# Fitting a minibinder to a cyclic nucleotide-binding/CBS domain-containing protein

A surface that mixes exposed hydrophobic side chains with charges of both signs poses a double problem: a binder must cover the greasy groups while offering each nearby charge a suitable partner or access to water. The site on this cyclic nucleotide-binding/CBS domain-containing protein from Variovorax was such a surface, formed largely by loops. All structures and binding effects described here were computed, not measured, and may be mistaken.

Target sequence: MTKTPISSLMQQPVCSVGMDDSVAQIEALLASKRLTWVPVLEPGRGEVVGVVSASDLVGFHAQGRDAAATRAWQMCSYKPIVVDADTPVSVVAALMVERGIHHVVVTRGGGIAGVVSSLDFVRTFAAPGQAPGAGRASTAGE

Starting binder, 64 residues: MSAVARELARRLEELARRVKDPDELFREGRAVIREMKEEGYDVTSEVTQNGLETVREAAERLLQ

In the starting model, the binder's second helix laid Phe26 against target Met19 and Trp73, while its Arg30 and Lys37 formed salt bridges with target Asp20 and Glu47, respectively. The third helix brought Leu52, Glu53 and Arg56 against target Tyr78. Each round made substitutions in the best design so far and was compared with it. Below, residues belong to the binder unless marked as the target's.

## Round 1: Leu52 to Val

Shortening this side chain made predicted binding much weaker. Leu52 had packed against target Met19, Val49 and Tyr78, whereas the valine variant could not be placed reliably on the target. Valine is also hydrophobic, but it reaches less far and suits helices less well, so it probably left this pocket underfilled. Leucine stayed.

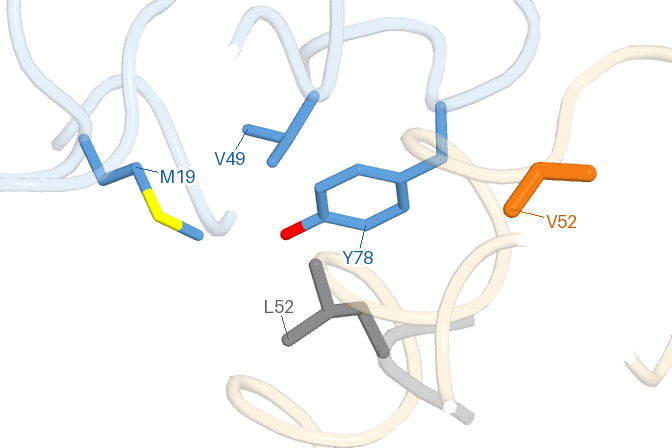
Leu52 to Val is overlaid on the earlier pose near target Met19, Val49 and Tyr78, with the old side chain gray, the new one orange and target residues blue. In every panel, a dashed line is a polar contact in that particular model; only those that persist from model to model count as bonds in the text.

## Round 2: Phe26 to Leu and Lys37 to Tyr

Computed binding went down sharply with this pair, which was discarded. No dependable pose emerged. Leucine lacks the flat ring that Phe26 had set against target Met19 and Trp73, and tyrosine cannot reproduce the lysine's salt bridge to target Glu47. Either loss could have been responsible.

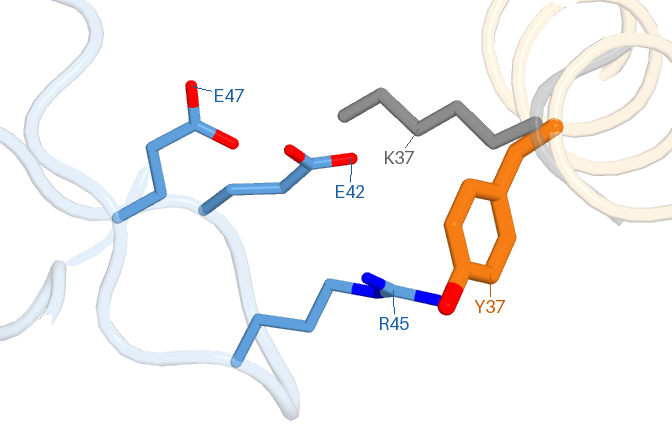
Lys37 to Tyr is superimposed on the earlier pose beside target Glu42, Arg45 and Glu47.

## Round 3: Arg56 to Glu

The charge-reversed variant was predicted to bind far worse and was dropped. Arg56 had packed against target Trp73, Gln74 and Tyr78 and hydrogen-bonded to the backbone of target Trp73 and Cys76. Glutamate is shorter and cannot donate hydrogen bonds to backbone carbonyls, which may explain why no convincing complex formed.

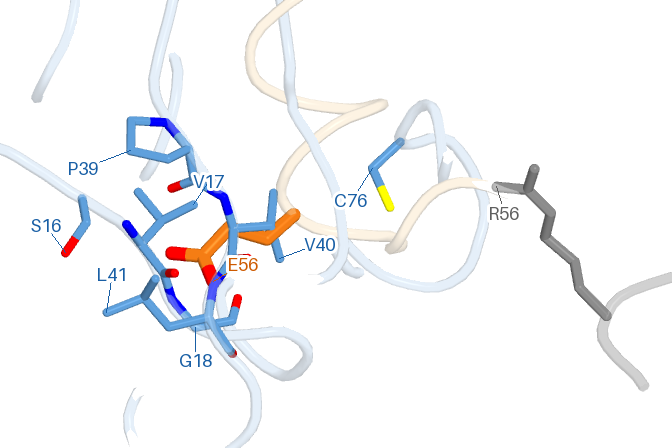
Arg56 to Glu is overlaid on the earlier pose, with target Val17, Val40, Leu41 and Cys76 among the residues drawn.

## Round 4: Lys37 to Arg and Ser45 to Tyr

These substitutions came out far behind in the prediction and were rejected. Both original residues had engaged target Glu47, the lysine by a salt bridge and the serine by a hydrogen bond. Arginine preserved the charge, while tyrosine added considerable bulk. Crowding was plausible, but the pose was too uncertain to show it.

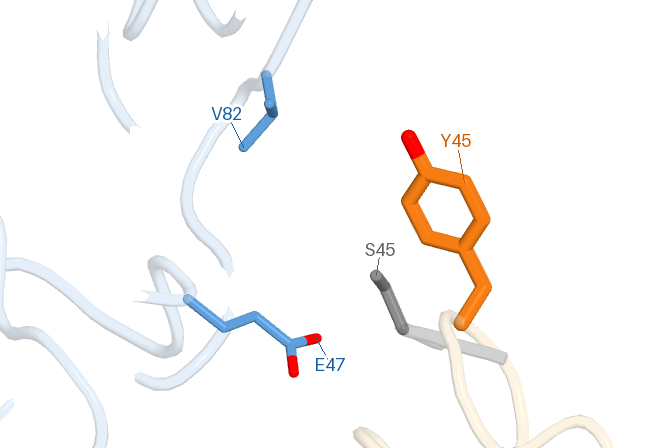
Ser45 to Tyr is placed on the earlier pose near target Glu47 and Val82.

## Round 5: Asp23 to Ile, Phe26 to Leu, Arg30 to Met and Arg56 to Phe

Predicted binding was greatly reduced, and the set was abandoned. The variant found no reliable position on the target. Asp23 had only grazed target Arg71 and Trp73, but the other changes removed the Phe26 ring, the charge that paired with target Asp20 and the hydrogen-bond donors of Arg56. Hydrophobic replacements apparently could not compensate.

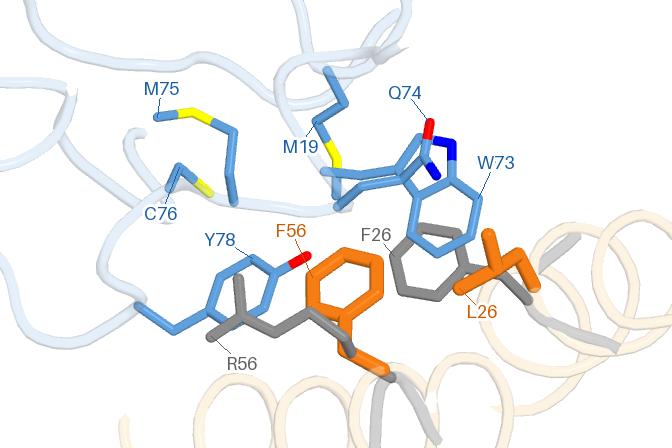
Arg56 to Phe and Phe26 to Leu are overlaid on the earlier pose around target Met19, Trp73 and Tyr78.

## Round 6: Asp23 to Ser, Arg30 to Lys, Lys37 to Ser and Arg56 to Tyr

This combination was predicted to bind much worse, so the starting design stood. Lysine kept a positive charge at position 30, but Ser37 could not form a salt bridge with target Glu47, and Tyr56 put a rigid ring where arginine had reached the target backbone. Without a trustworthy pose, these effects could not be separated.

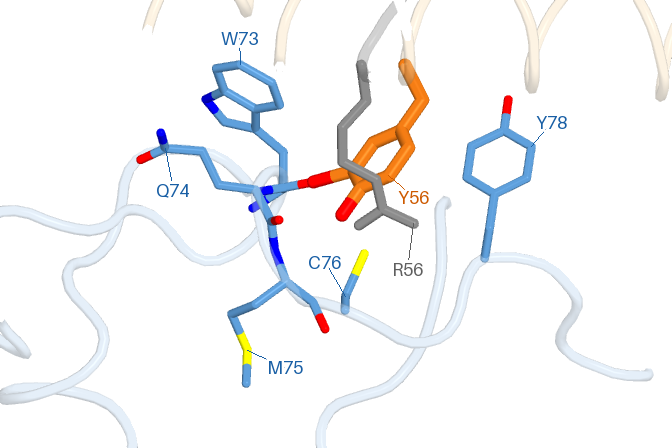
Arg56 to Tyr is shown beside target Trp73, Gln74, Cys76 and Tyr78.

## Round 7: Phe26 to Leu, Arg30 to His, Glu53 to Asp and Ala59 to Phe

Computed binding went down steeply, and none of the changes was kept. The binder's placement became uncertain. Side chains that had touched target Met19, Asp20 and Tyr78 were made smaller, while a large ring replaced the alanine lying against target Trp73. Both gaps and crowding may have resulted.

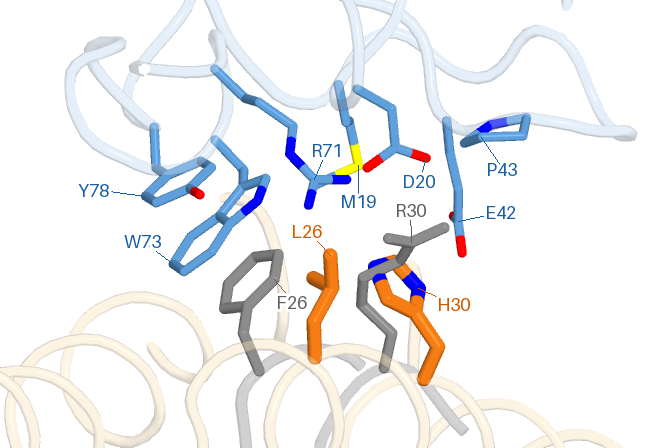
Phe26 to Leu and Arg30 to His are superimposed on the earlier pose near target Met19, Asp20 and Trp73.

## Round 8: Gln49 to Arg

With arginine here, predicted binding was stronger. Gln49 had merely brushed target Val48, Val49, Tyr78 and Pro80, whereas Arg49 packed against the last three. Arginine has a long hydrocarbon stem and a flat charged tip, so it could probably cover this hydrophobic patch while leaving its charge in water. The variant became the best design so far.

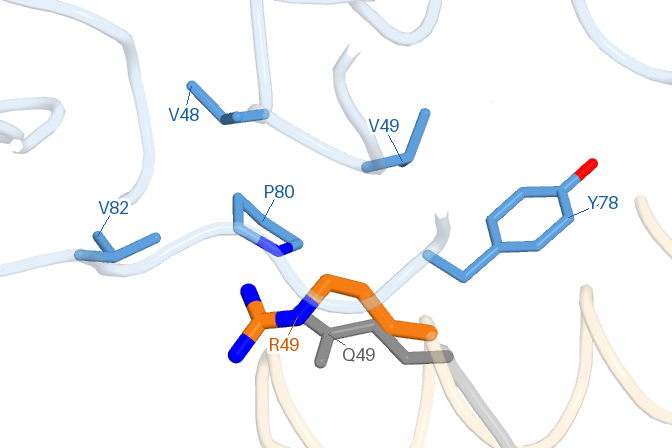
Gln49 to Arg is shown with target Val49, Tyr78 and Pro80.

## Round 9: Ser45 to Asp and Thr48 to Glu

The pair came out ahead in the prediction and was carried forward. Ser45 had hydrogen-bonded to target Glu47, which Thr48 scarcely reached. Both new acids instead packed against target Lys79 and formed salt bridges with it.

The binder also shifted. Phe26 gained contact with target Val49, and Asp23 hydrogen-bonded to target Trp73, although it now lay near the like charge of target Asp20. Arg49 lost contact with target Val49, and the salt bridges from Arg30 to target Asp20 and from Lys37 to target Glu47 disappeared. The new arrangement seemingly outweighed these losses, though neither acid could be credited alone.

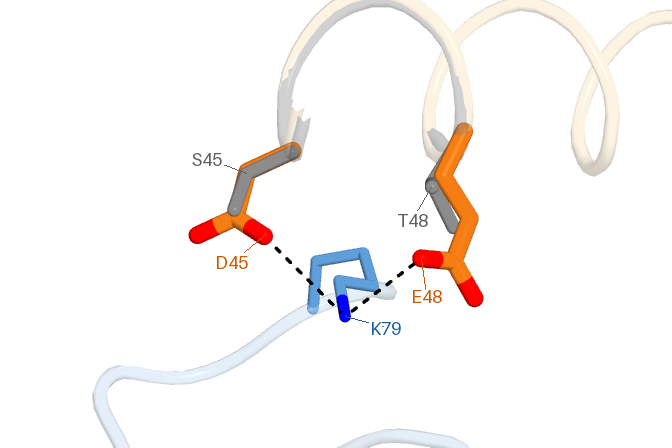
Ser45 to Asp and Thr48 to Glu are shown at target Lys79, with the old binder laid onto the new pose.

## Round 10: Glu53 to Pro

Proline made predicted binding far weaker and was rejected. Glu53 had rested against target Tyr78, but the variant had no credible pose. Proline lacks the backbone NH that a helix uses for hydrogen bonding, so it probably distorted the third helix and displaced neighboring contacts too.

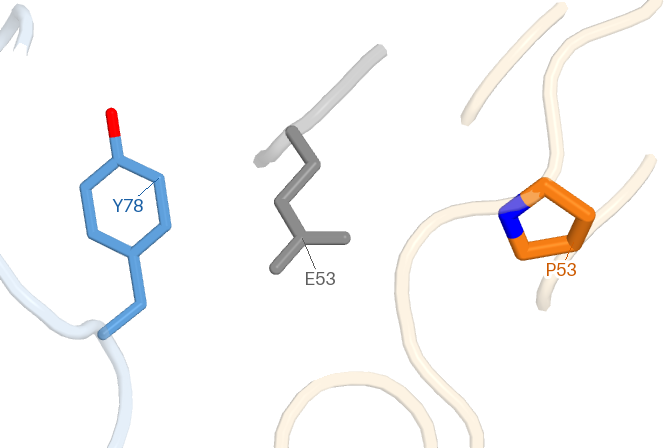
Glu53 to Pro is overlaid on the earlier pose next to target Tyr78.

## Round 11: Arg18 to Glu

Predicted binding was essentially unchanged. Position 18 lay on the first helix, where neither side chain made lasting contact with the target, which would explain why a charge reversal mattered so little. The round 9 design was retained.

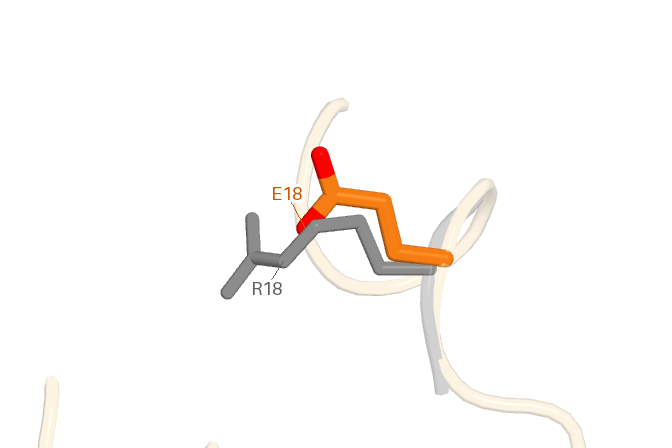
Arg18 to Glu is shown, with no target residue close enough to be drawn.

## Round 12: Arg34 to His and Glu53 to Leu

The variant fell far behind in the prediction and was set aside. Arg34 had formed salt bridges with target Glu42 and Glu47, despite lying against target Arg45. The shorter, mostly neutral histidine made no persistent contact. The binder adopted a different pose, with Leu53 against target Met19 instead of Tyr78. Lost charge pairing, a new hydrophobic preference or both could have moved it.

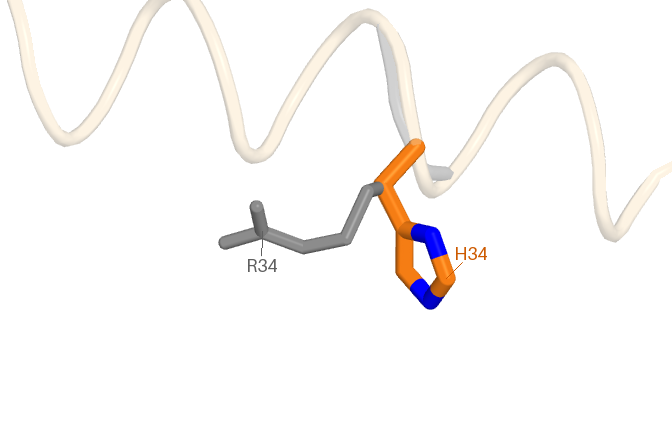
Arg34 to His is shown with the old binder laid onto the new pose and no target residue near enough to draw.

## Round 13: Arg18 to Glu, Arg30 to Val, Ala31 to Arg and Arg56 to Lys

Computed binding went up, and this variant became the best design so far. Val30 kept the packing against target Glu42 and Val49 but gave up the salt bridges that Arg30 had by then formed with target Glu42 and Glu47. Lys56 still lay against target Trp73 and Gln74, without the arginine's hydrogen bonds or its contact with target Tyr78. Positions 18 and 31 stayed clear of the target.

Elsewhere, Arg49 gained hydrogen bonds to the backbone of target Tyr78 and Lys79, and Asp23 packed against target Asp20. Smaller side chains may have let the binder settle differently, but the contacts did not clearly explain the gain or assign it to one substitution.

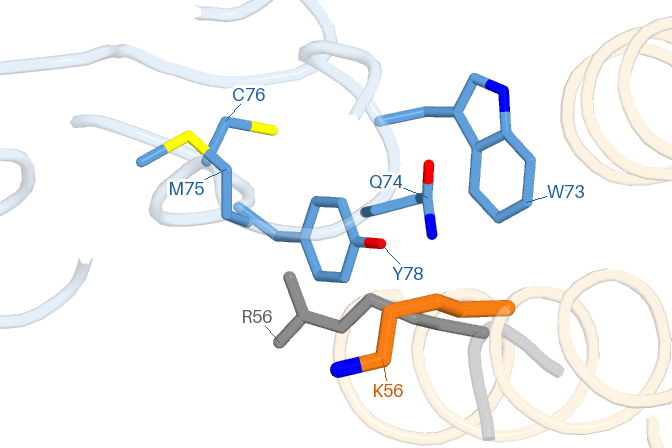
Arg56 to Lys is shown beside target Trp73, Gln74 and Tyr78.

## Round 14: Arg27 to Leu

The leucine variant was predicted to bind much worse and was not kept. Arg27 had packed against target Met19 while forming a salt bridge with target Asp20. Leucine could offer only packing, and no reliable pose remained. The positive charge may have mattered especially because the binder's Asp23 also sat near target Asp20.

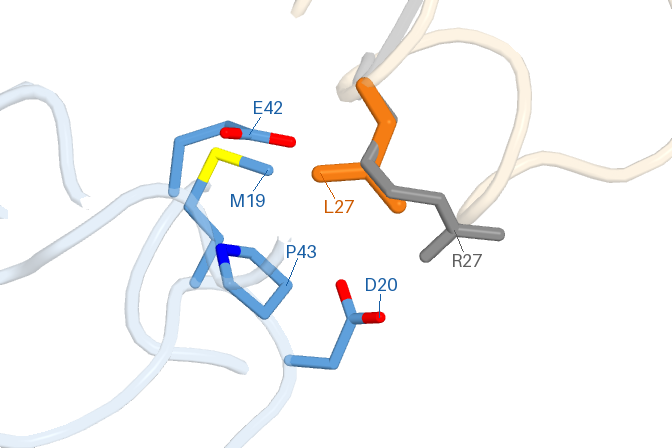
Arg27 to Leu is superimposed on the earlier pose near target Met19 and Asp20.

## Round 15: Asp23 to Asn, Arg34 to Gln, Glu38 to Gln and Glu48 to Met

Neutralizing these residues greatly reduced predicted binding, and the variant was discarded. Asp23, Arg34 and Glu48 had paired with target Arg71, Glu47 and Lys79, respectively, while Glu38 hardly reached target Arg45. The complex could no longer be modelled with confidence. Any relief from like-charge repulsion was probably outweighed by the lost salt bridges.

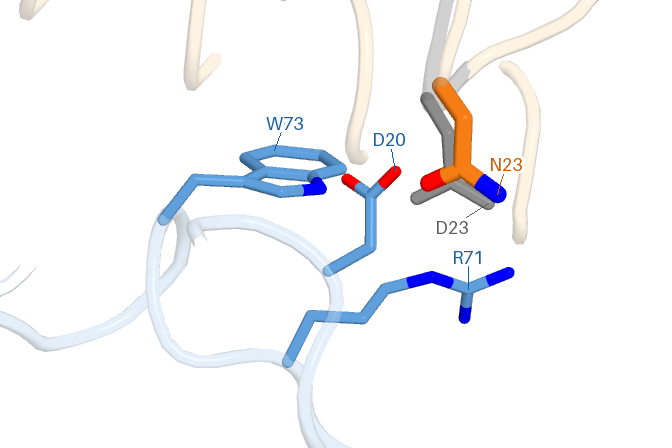
Asp23 to Asn is overlaid on the earlier pose among target Asp20, Arg71 and Trp73.

## Round 16: Glu48 to Tyr

Computed binding went down, so glutamate stayed. Tyr48 packed against target Tyr78 and hydrogen-bonded to the backbone of target Val49, but it gave up the salt bridge with target Lys79. Asp45 lost its bridge to that lysine too, and Arg49 lost its hydrogen bond to the backbone of target Tyr78. Although Lys37 no longer sat near target Lys79, the new contacts apparently did not repay the disrupted network.

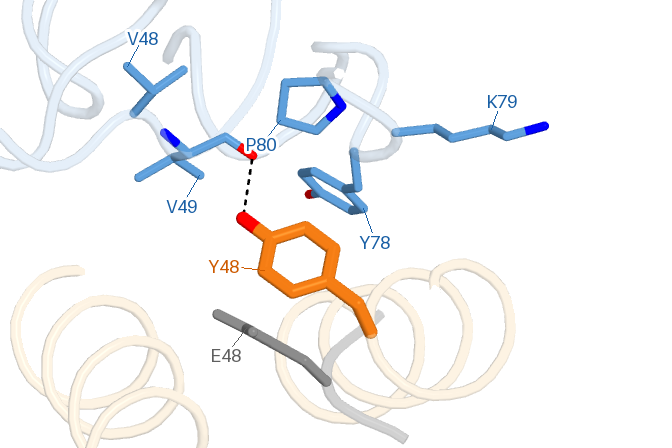
Glu48 to Tyr is shown with target Val49, Tyr78 and Lys79.

## Round 17: Arg31 to Ala, Asp42 to Glu, Glu48 to Thr and Lys56 to Arg

Predicted binding was much weaker, and the changes were rejected. Positions 31 and 42 had no lasting target contact before or after. Arg56 regained packing and a hydrogen bond with target Tyr78, but Thr48 made no stable contact, and Asp45 stopped packing against target Lys79. Val30 also parted from target Val49. A looser hold on target Lys79 would fit round 16, although this round did not isolate it.

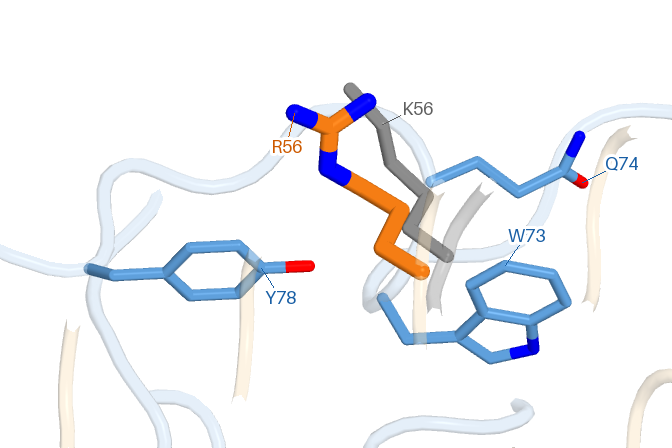
Lys56 to Arg is shown near target Trp73, Gln74 and Tyr78.

## The resulting design

The round 13 design was the best overall, with a confidently modelled interface and far stronger predicted binding than the start. It carried Arg18 to Glu, Arg30 to Val, Ala31 to Arg, Ser45 to Asp, Thr48 to Glu, Gln49 to Arg and Arg56 to Lys.

Final sequence: MSAVARELARRLEELAREVKDPDELFREGVRVIREMKEEGYDVTDEVERNGLETVKEAAERLLQ

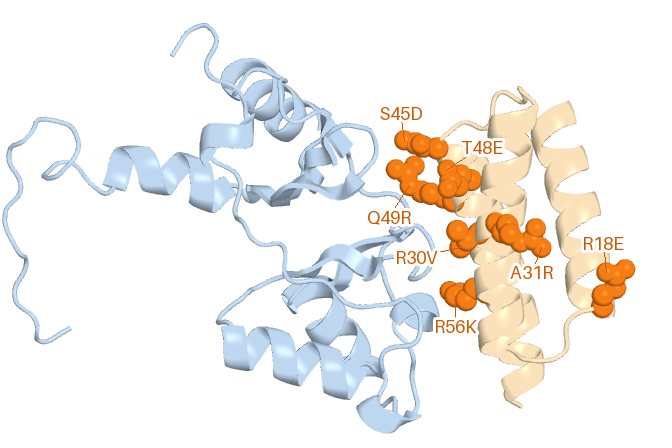
The whole final complex is shown with the target pale blue, the binder pale orange and side chains that differ from the start as orange spheres.

## What this target wants from a binder

The predictions favored a hydrophobic center, with Phe26 against target Met19, Val49, Trp73 and Tyr78, and Leu52 against target Tyr78. Leucine did much better than valine at position 52, while phenylalanine was only ever replaced alongside other changes. Val30 and Ala59 supplied smaller contacts. Long, positive side chains suited position 49, along target Tyr78 and Lys79, and position 56, against target Trp73 and Gln74.

Around this center, the predictions favored matched charges: Asp45 and Glu48 for target Lys79, Arg27 for target Asp20, and, on less direct evidence, Arg34 for target Glu47 and Asp23 for target Arg71. Glu60 also paired with target Arg65 but was never varied. The modelled results argued against an acid at position 56, proline at position 53 in the third helix, and trading the salt bridges at positions 27 and 48 for uncharged bulk.